A helix with glycine and alanine on its exposed face offers a binder little to grip: nonpolar side chains must reach almost to the backbone, while the charged and polar groups nearby need partners or water. This was the problem posed by a site on the ribosomal processing cysteine protease Prp from Heliobacteriaceae.

Target sequence: MVKVTVYVDERQRILGFQALGHAGAAPRGQDVVCAGVSALTLSAVNGLEHFLGAEATEVSAPKPGNLSCLLRDPLAPEAAQTAQIILETMVLGLQQIAEVYPPFLHVEKRRCVPC

Starting minibinder, 85 residues: GSRLSIDEIQKRIDEAEELLKELENSKKYDNPAAKMFVEDVIDYLKDLLEELKNGGEISDAELALTAFILAQLEASKARFAEKAS

Modelled complex:
Amino acid sequence: MVKVTVYVDERQRILGFQALGHAGAAPRGQDVVCAGVSALTLSAVNGLEHFLGAEATEVSAPKPGNLSCLLRDPLAPEAAQTAQIILETMVLGLQQIAEVYPPFLHVEKRRCVPC
Amino acid sequence: GSRLSIDEIQKRIDEAEELLKELENSKKYDNPAAKMFVEDVIDYLKDLLEELKNGGEISDAELALTAFILAQLEASKARFAEKAS
Repeated sequence: MVKVTVYVDERQRILGFQALGHAGAAPRGQDVVCAGVSALTLSAVNGLEHFLGAEATEVSAPKPGNLSCLLRDPLAPEAAQTAQIILETMVLGLQQIAEVYPPFLHVEKRRCVPC
Repeated sequence: GSRLSIDEIQKRIDEAEELLKELENSKKYDNPAAKMFVEDVIDYLKDLLEELKNGGEISDAELALTAFILAQLEASKARFAEKAS
């Protein structure tokens, strides 16, 4: 099972995300989900870099099969709104995959104070 | 049968493996999300190739998700060429 944790603040604004479960060989069904999730998360990371610049985020792969993306604070109000749109769009796409492949993807929101 | 031939999948594997080497060797473009994605694509396409060689079929949902994955692979090739130049 791939797990995506979306870190939110008290107002449910996204602070970042972590994707787990990409390590090693995956069984049939989970392999396509891993690739689909990494396609969506890569698209979001690239969008954040493109519109806000590389300094707006901290992106790392701290362990095999683990991707972390955190927004750096503070962002100006317009940049923060753009980041929310990009990240909420990513979450919508992940939720659509989870609806088609329920055993293979779990998306959850978690309060993160501090991240 | 399907729109995904064994030859096309092998071509995409070769392209993804070349891109991974370029990402690993680039000093100008360090994107952990891109590297992970390309690794996941290679793993998936190799599994898919074996499934199709053994006479397996894929669902319409998997076919649609695969098309999205392959489109992102093409986008990643283009972005690397832009950022690493």

All structures and binding outcomes here were predicted computationally, and none was measured in an experiment. The binder met the target mainly through its second and third helices. Each variant was compared with the parent sequence, meaning the best design up to that point.

## Variant 1: L48Q and K83L

With L48Q in helix 2 and K83L in helix 3, predicted affinity was much lower. The original residues only grazed the target, at Arg28 and Glu49 respectively, yet binder Glu62 and Leu65 both lost hold of target Tyr101. An indirect effect on helix placement was plausible, since the local contacts explained little.

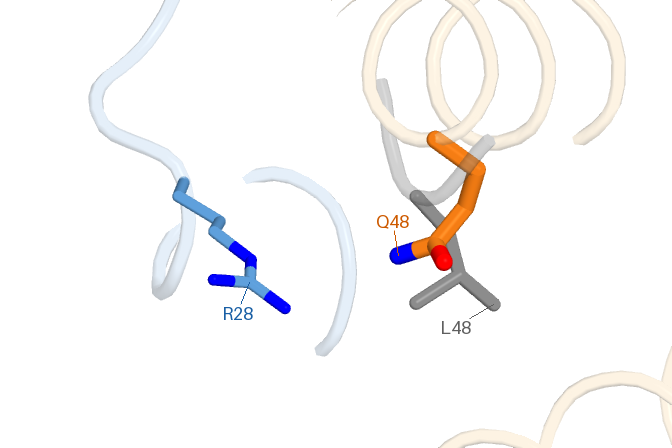
L48Q beside target Arg28, with the old side chain in gray, the new one in orange and the target in blue. Throughout, dashed lines are the polar contacts of just the one model drawn; the discussion ignores those that don't recur across predictions.

## Variant 2: E51Y and I69L

The pair E51Y and I69L made the design far less likely to bind, by the model. Binder Tyr51 gained packing against target Arg28. In helix 3, however, Ile69 had covered target Ala35 and Gly36, whereas leucine reached only Ala35. Moving the side-chain branch may have spoiled the fit over the glycine.

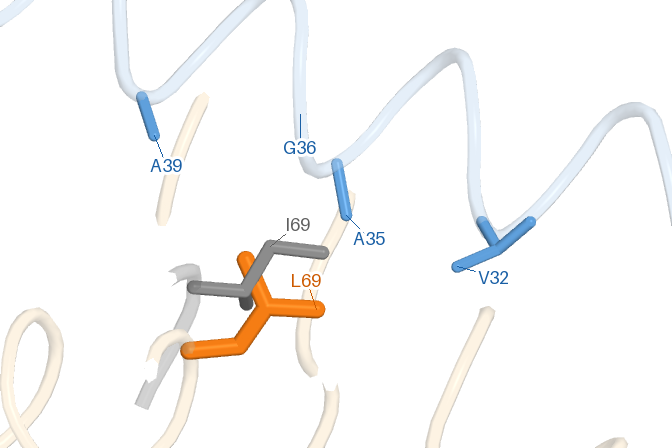
I69L with target Val32, Ala35, Gly36 and Ala39.

## Variant 3: M36L and L65A

Predicted affinity fell sharply with M36L and L65A. Binder Leu36 kept the methionine's partners and added target Ser38, but Ala65 only brushed target Val32, where leucine had rested against Val32 and Tyr101. Lost nonpolar packing in helix 3 seemed the likelier cause.

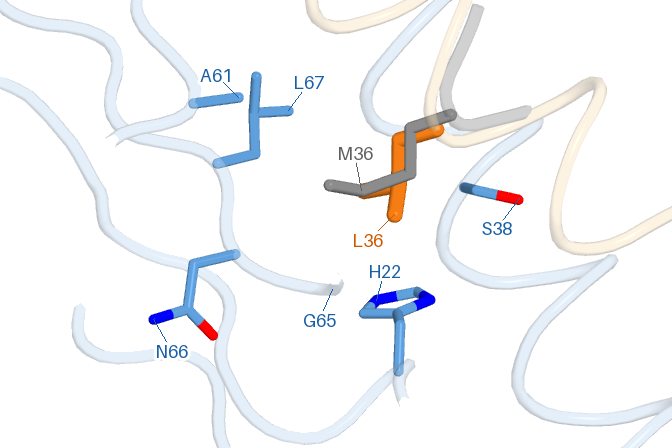
M36L among target His22, Ser38, Gly65 and Leu67.

## Variant 4: E51L and E62M

Substituting E51L and E62M gave a much lower predicted affinity. Binder position 51 remained peripheral. Glu62 in helix 3 had formed a salt bridge with target Arg28, lain against Val32 and made a backbone hydrogen bond to Tyr101, while methionine found no lasting partner. This end of the interface appeared to have loosened.

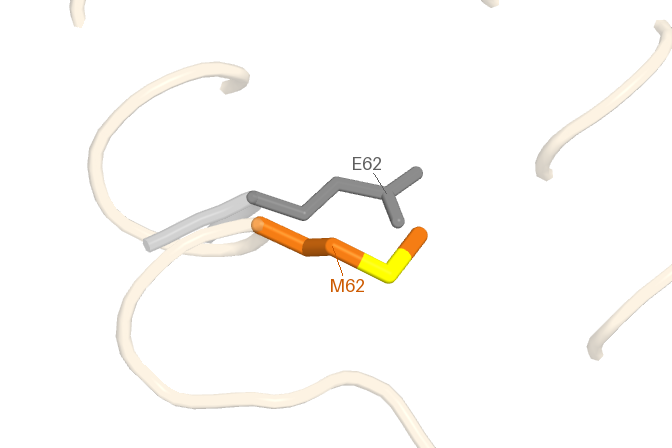
E62M, with the old binder laid onto the new pose and no target residue near enough to draw.

## Variant 5: A34M and R79Y

With A34M and R79Y, predicted affinity was higher. Binder Met34 lay against target Leu42, as alanine had. In helix 3, Tyr79 exchanged the arginine's salt bridge to target Glu49 for a hydrogen bond and also bonded to the backbone of target Asn46. Binder Tyr29, in a loop, engaged Glu49 too. This polar network may have helped, though neither substitution was tested alone. Both entered the parent sequence.

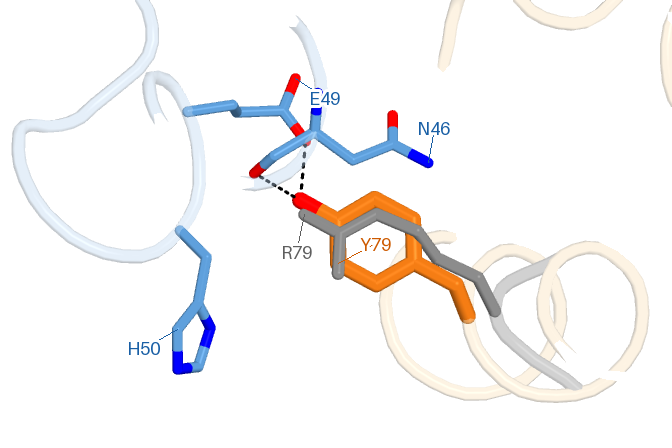
R79Y with target Asn46, Glu49 and His50.

## Variant 6: Y44H and Q72K

By the model, Y44H with Q72K was far less likely to bind. Binder His44 retained the tyrosine's packing on target Asp31 and Val32. Gln72 in helix 3 had touched target Ala39, whereas lysine turned to Leu42 and hydrogen-bonded to Ser43. Placing a charge near this largely nonpolar patch may have been costly, and the backbone bonds to target Tyr101 also disappeared.

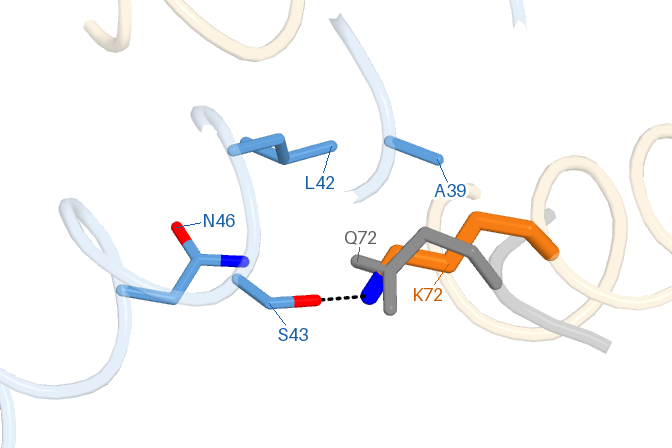
Q72K near target Ala39, Leu42, Ser43 and Asn46.

## Variant 7: F37H and E62M

Combining F37H and E62M lowered predicted affinity greatly. In helix 2, His37 kept the phenylalanine's contacts with target Ser38, Ala39 and Leu42 and added hydrogen bonds, while binder Met62 retained only target Val32. Either change could have been responsible, as new hydrogen bonds need not repay the cost of taking a polar ring out of water.

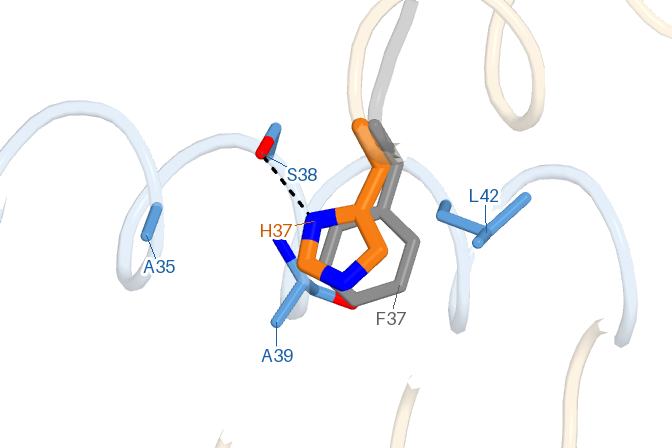
F37H against target Ala35, Ser38, Ala39 and Leu42.

## Variant 8: A61E and E62F

Predicted affinity was about unchanged by A61E and E62F, and the parent sequence was retained. Binder Glu61 preserved the backbone bond to target Tyr101. Phe62 gave up the glutamate's salt bridge and backbone bond but lay against target Gly29, Val32 and Tyr101, suggesting that packing could offset those polar losses.

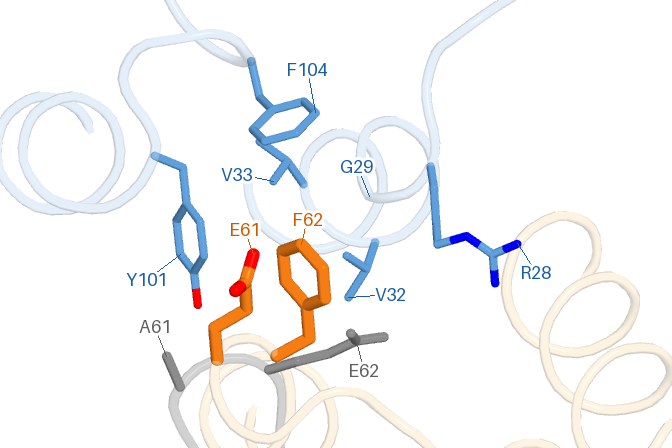
E62F and A61E with target Arg28, Gly29, Val32 and Tyr101.

## Variant 9: M34D and K83V

The variant carrying M34D and K83V was less likely to bind, by the model. Binder Asp34 still touched target Leu42, but a carboxylate was probably a poor neighbor for leucine. Binder Val83 lost the lysine's marginal contact, and in the binder's loop, Tyr29 and Asn31 lost their hydrogen bonds to target Glu49 and Asn46.

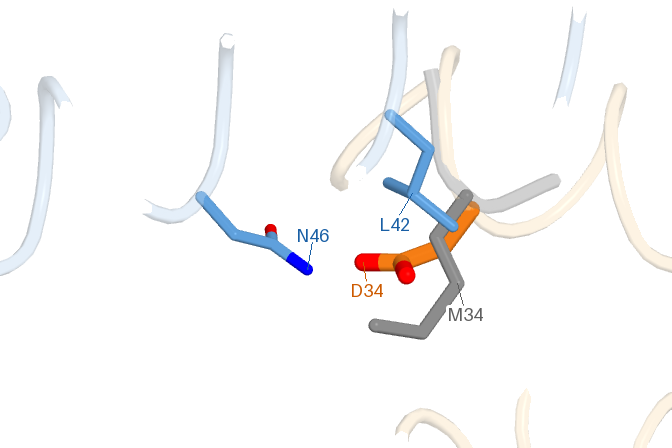
M34D beside target Leu42 and Asn46.

## Variant 10: L48Y and T66V

A lower predicted affinity followed L48Y and T66V. Binder Tyr48 made no persistent contact, and Val66, like threonine, only skimmed target Val32. The backbone bonds from binder Ala61 and Glu62 to target Tyr101 vanished, for reasons the local contacts did not reveal.

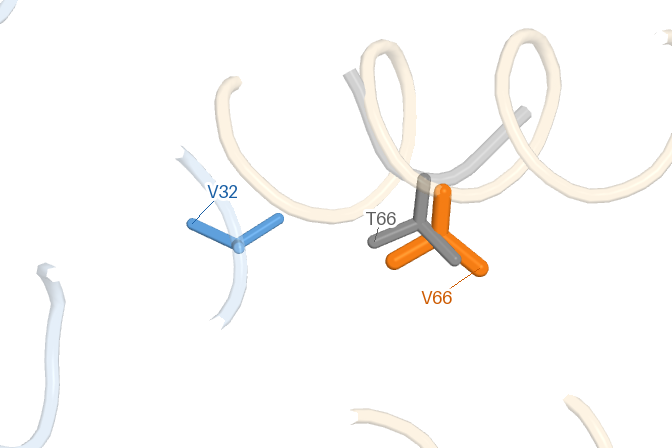
T66V next to target Val32.

## Variant 11: L48I and L65F

Together, L48I and L65F made binding much less likely in the model. Binder Ile48 stayed off the target. Phe65 kept target Val32 but traded Tyr101 for Ala35, and binder Ala61 lost its bond to Tyr101. Given the earlier alanine result, position 65 seemed to need a particular size and shape as well as nonpolar character.

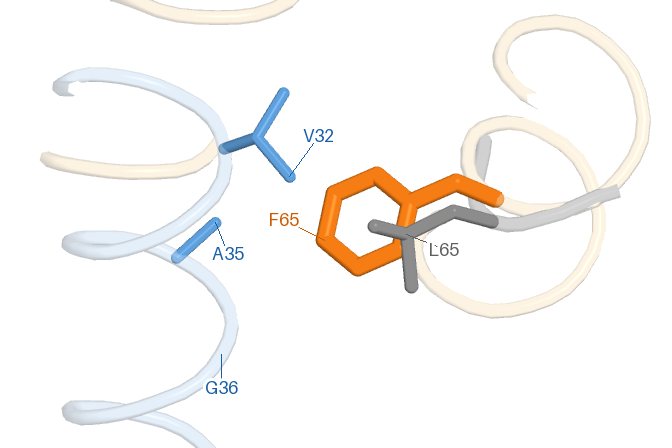
L65F with target Val32, Ala35 and Gly36, the old binder laid onto the new pose.

## Variant 12: F37D and Y44F

Predicted affinity dropped steeply with F37D and Y44F. Binder Asp37 kept only target Leu42, and binder Asp40 lost its hydrogen bond to target Ser38. Phe44, lacking the hydroxyl, left target Val32 and scarcely reached Asp31. Helix 2 thus lost packing along its length and probably also paid for a partly buried charge.

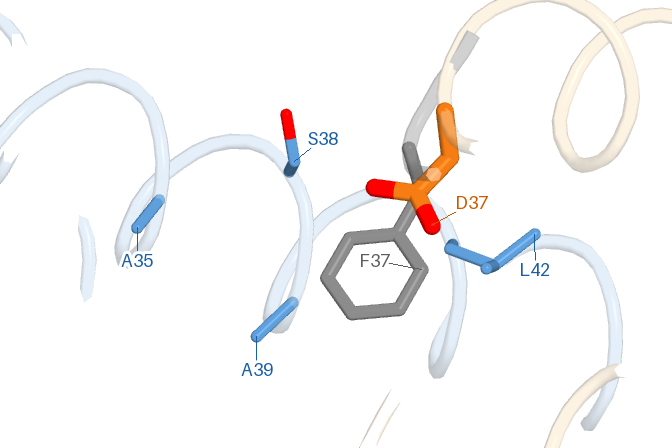
F37D facing target Ala35, Ser38, Ala39 and Leu42.

## Variant 13: L48F and I69M

The substitutions L48F and I69M left predicted affinity much lower. Binder Phe48 remained marginal, while Met69 touched target Ala35 but missed Gly36, just as leucine had. The repetition suggested that isoleucine, branched close to its backbone, fitted this shallow surface particularly well.

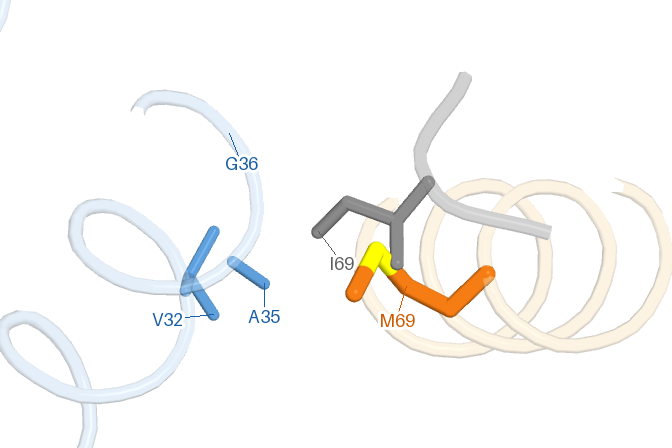
I69M over target Val32, Ala35 and Gly36.

## Variant 14: F37L and D40E

With F37L and D40E, the design was less likely to bind, by the model. Binder Leu37 kept the aromatic ring's partners with a smaller surface. Glu40 still bonded to target Ser38 but lost the aspartate's hydrogen bond to His22 and its packing on Ala35 and Ser38. The longer acid may have fitted less snugly.

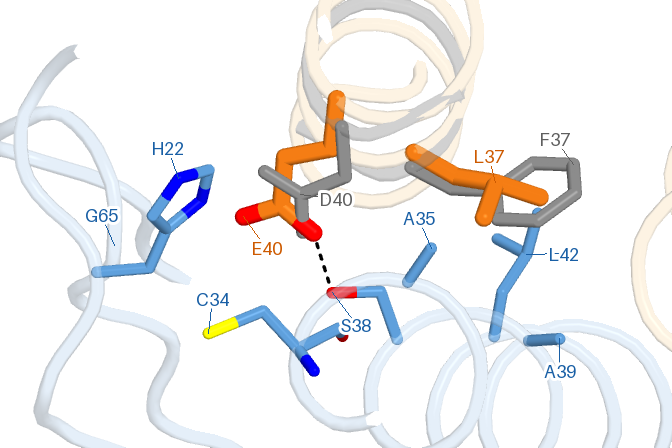
F37L and D40E with target His22, Ala35, Ser38, Ala39 and Leu42.

## Variant 15: Y44V and A61L

Introducing Y44V and A61L produced a far lower predicted affinity. Binder Val44 was apparently too short to reach target Asp31 and Val32. Leu61 lost the backbone bond to target Tyr101, and binder Glu62 and Leu65 also disengaged from that residue, so both helices gave up contacts.

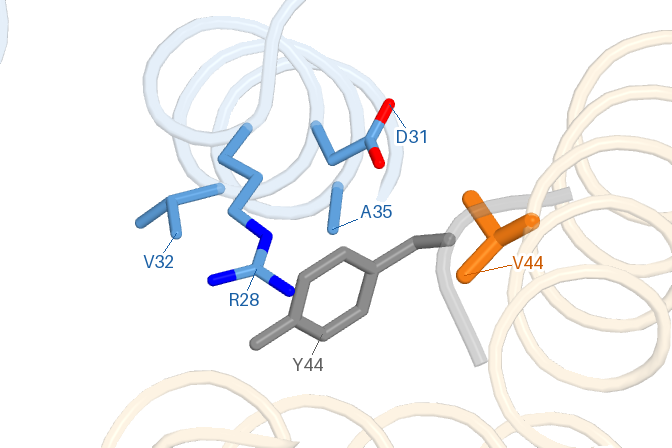
Y44V with target Arg28, Asp31, Val32 and Ala35.

## Variant 16: E62D and F68M

The pair E62D and F68M made the design more likely to bind, by the model. Binder Asp62 lost the contacts with target Arg28 and Val32, but added a hydrogen bond to Tyr101 and no longer sat near the like charge of target Asp31. Flexible Met68 kept target Ala39 and Leu40 and also reached Gly36, while binder Leu65 gained target Gly36 and Ile97. Helix 3 appeared to settle more closely, and both substitutions joined the parent sequence.

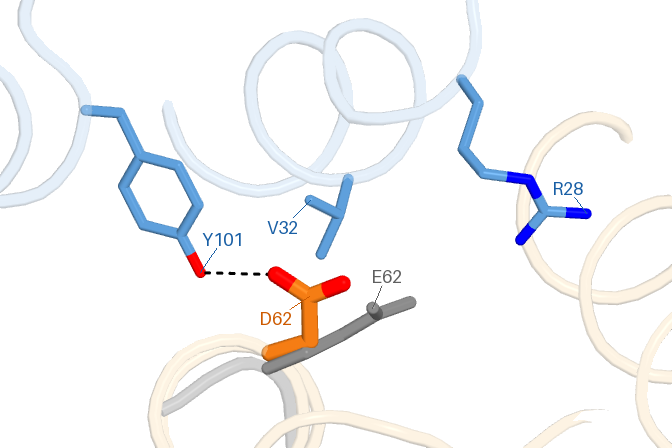
E62D with target Arg28, Val32 and Tyr101.

## Variant 17: L65F and Y79L

Predicted affinity was much lower with L65F and Y79L. Binder Phe65 again lay on target Val32 and Ala35, abandoning Gly36, Ile97 and Tyr101. The Leu79 side chain could not reproduce the tyrosine's hydrogen bonds to target Asn46 and Glu49. Helix 3 had probably weakened its hold at both ends.

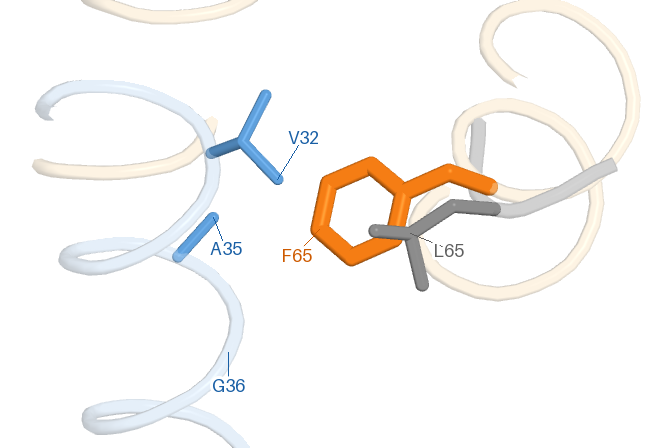
L65F near target Val32, Ala35 and Gly36, with the old binder superimposed on the new pose.

## Variant 18: Y44N and Y79L

Pairing Y44N with Y79L lowered predicted affinity. Binder Asn44 kept target Asp31 and Val32 and added a hydrogen bond to the Val32 backbone. Leu79 only grazed target Asn46, and binder Tyr29 parted from target Glu49, making the loss of this polar network the more evident explanation.

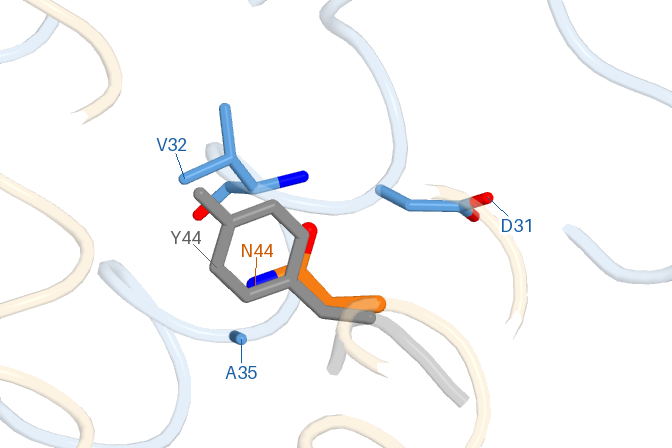
Y44N beside target Asp31, Val32 and Ala35.

## Variant 19: I69L and Y79R

By the model, I69L with Y79R was far less likely to bind. Binder Arg79 kept the bond to the target Asn46 backbone and restored the salt bridge to Glu49. Leu69 once more missed target Gly36, and the backbone bonds to target Tyr101 were lost, pointing tentatively to position 69.

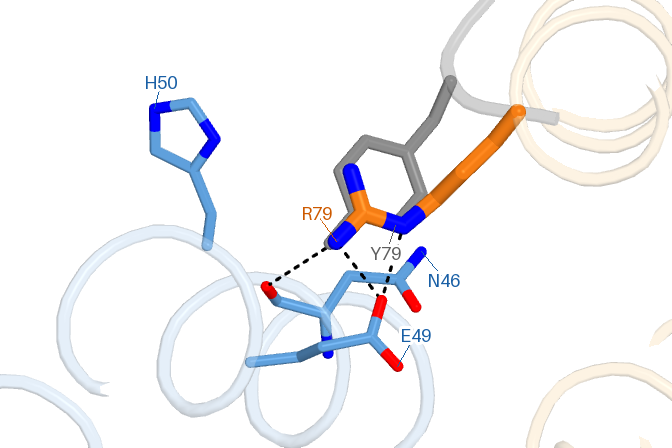
Y79R with target Asn46, Glu49 and His50.

## What the predictions favored

The best design was variant 16, which carried A34M, E62D, F68M and R79Y. It had a higher predicted affinity than the starting design and a confidently modelled interface.

Final sequence: GSRLSIDEIQKRIDEAEELLKELENSKKYDNPAMKMFVEDVIDYLKDLLEELKNGGEISDADLALTAMILAQLEASKAYFAEKAS

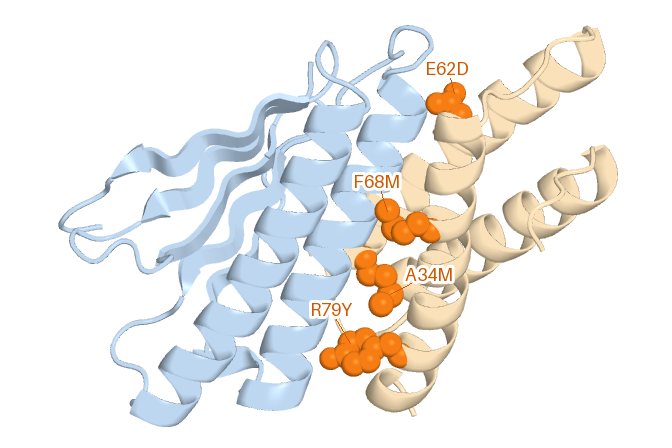
The final complex, with the target in pale blue, the binder in pale orange and side chains that differ from the start as orange spheres.

Because substitutions came in pairs, preferences at single positions remained inferences. At the center, the predictions favored closely fitted nonpolar side chains: binder Leu65, Met68 and Ile69 around target Gly36, and binder Phe37 and Met34 against target Leu42. Binder Ala33 and Met36 covered target Leu67, while binder Tyr44 reached target Asp31 and Val32.

Around this core, they favored hydrogen bonds. The short binder acids Asp40 and Asp62 met target Ser38 and Tyr101 respectively, and binder positions 61 and 62 made backbone bonds to Tyr101. At the opposite end, binder Tyr29, Asn31 and Tyr79 engaged target Asn46 and Glu49. The starting salt bridges from positions 62 and 79 were dispensable.

The predictions disfavored variants that put polar or charged groups at binder positions 34 and 37, lysine at 72 or leucine at 79, and those that replaced Tyr44 or the peripheral Leu48. They also argued against shrinking or enlarging Leu65 and reshaping Ile69, where even nonpolar substitutions accompanied large losses in predicted affinity.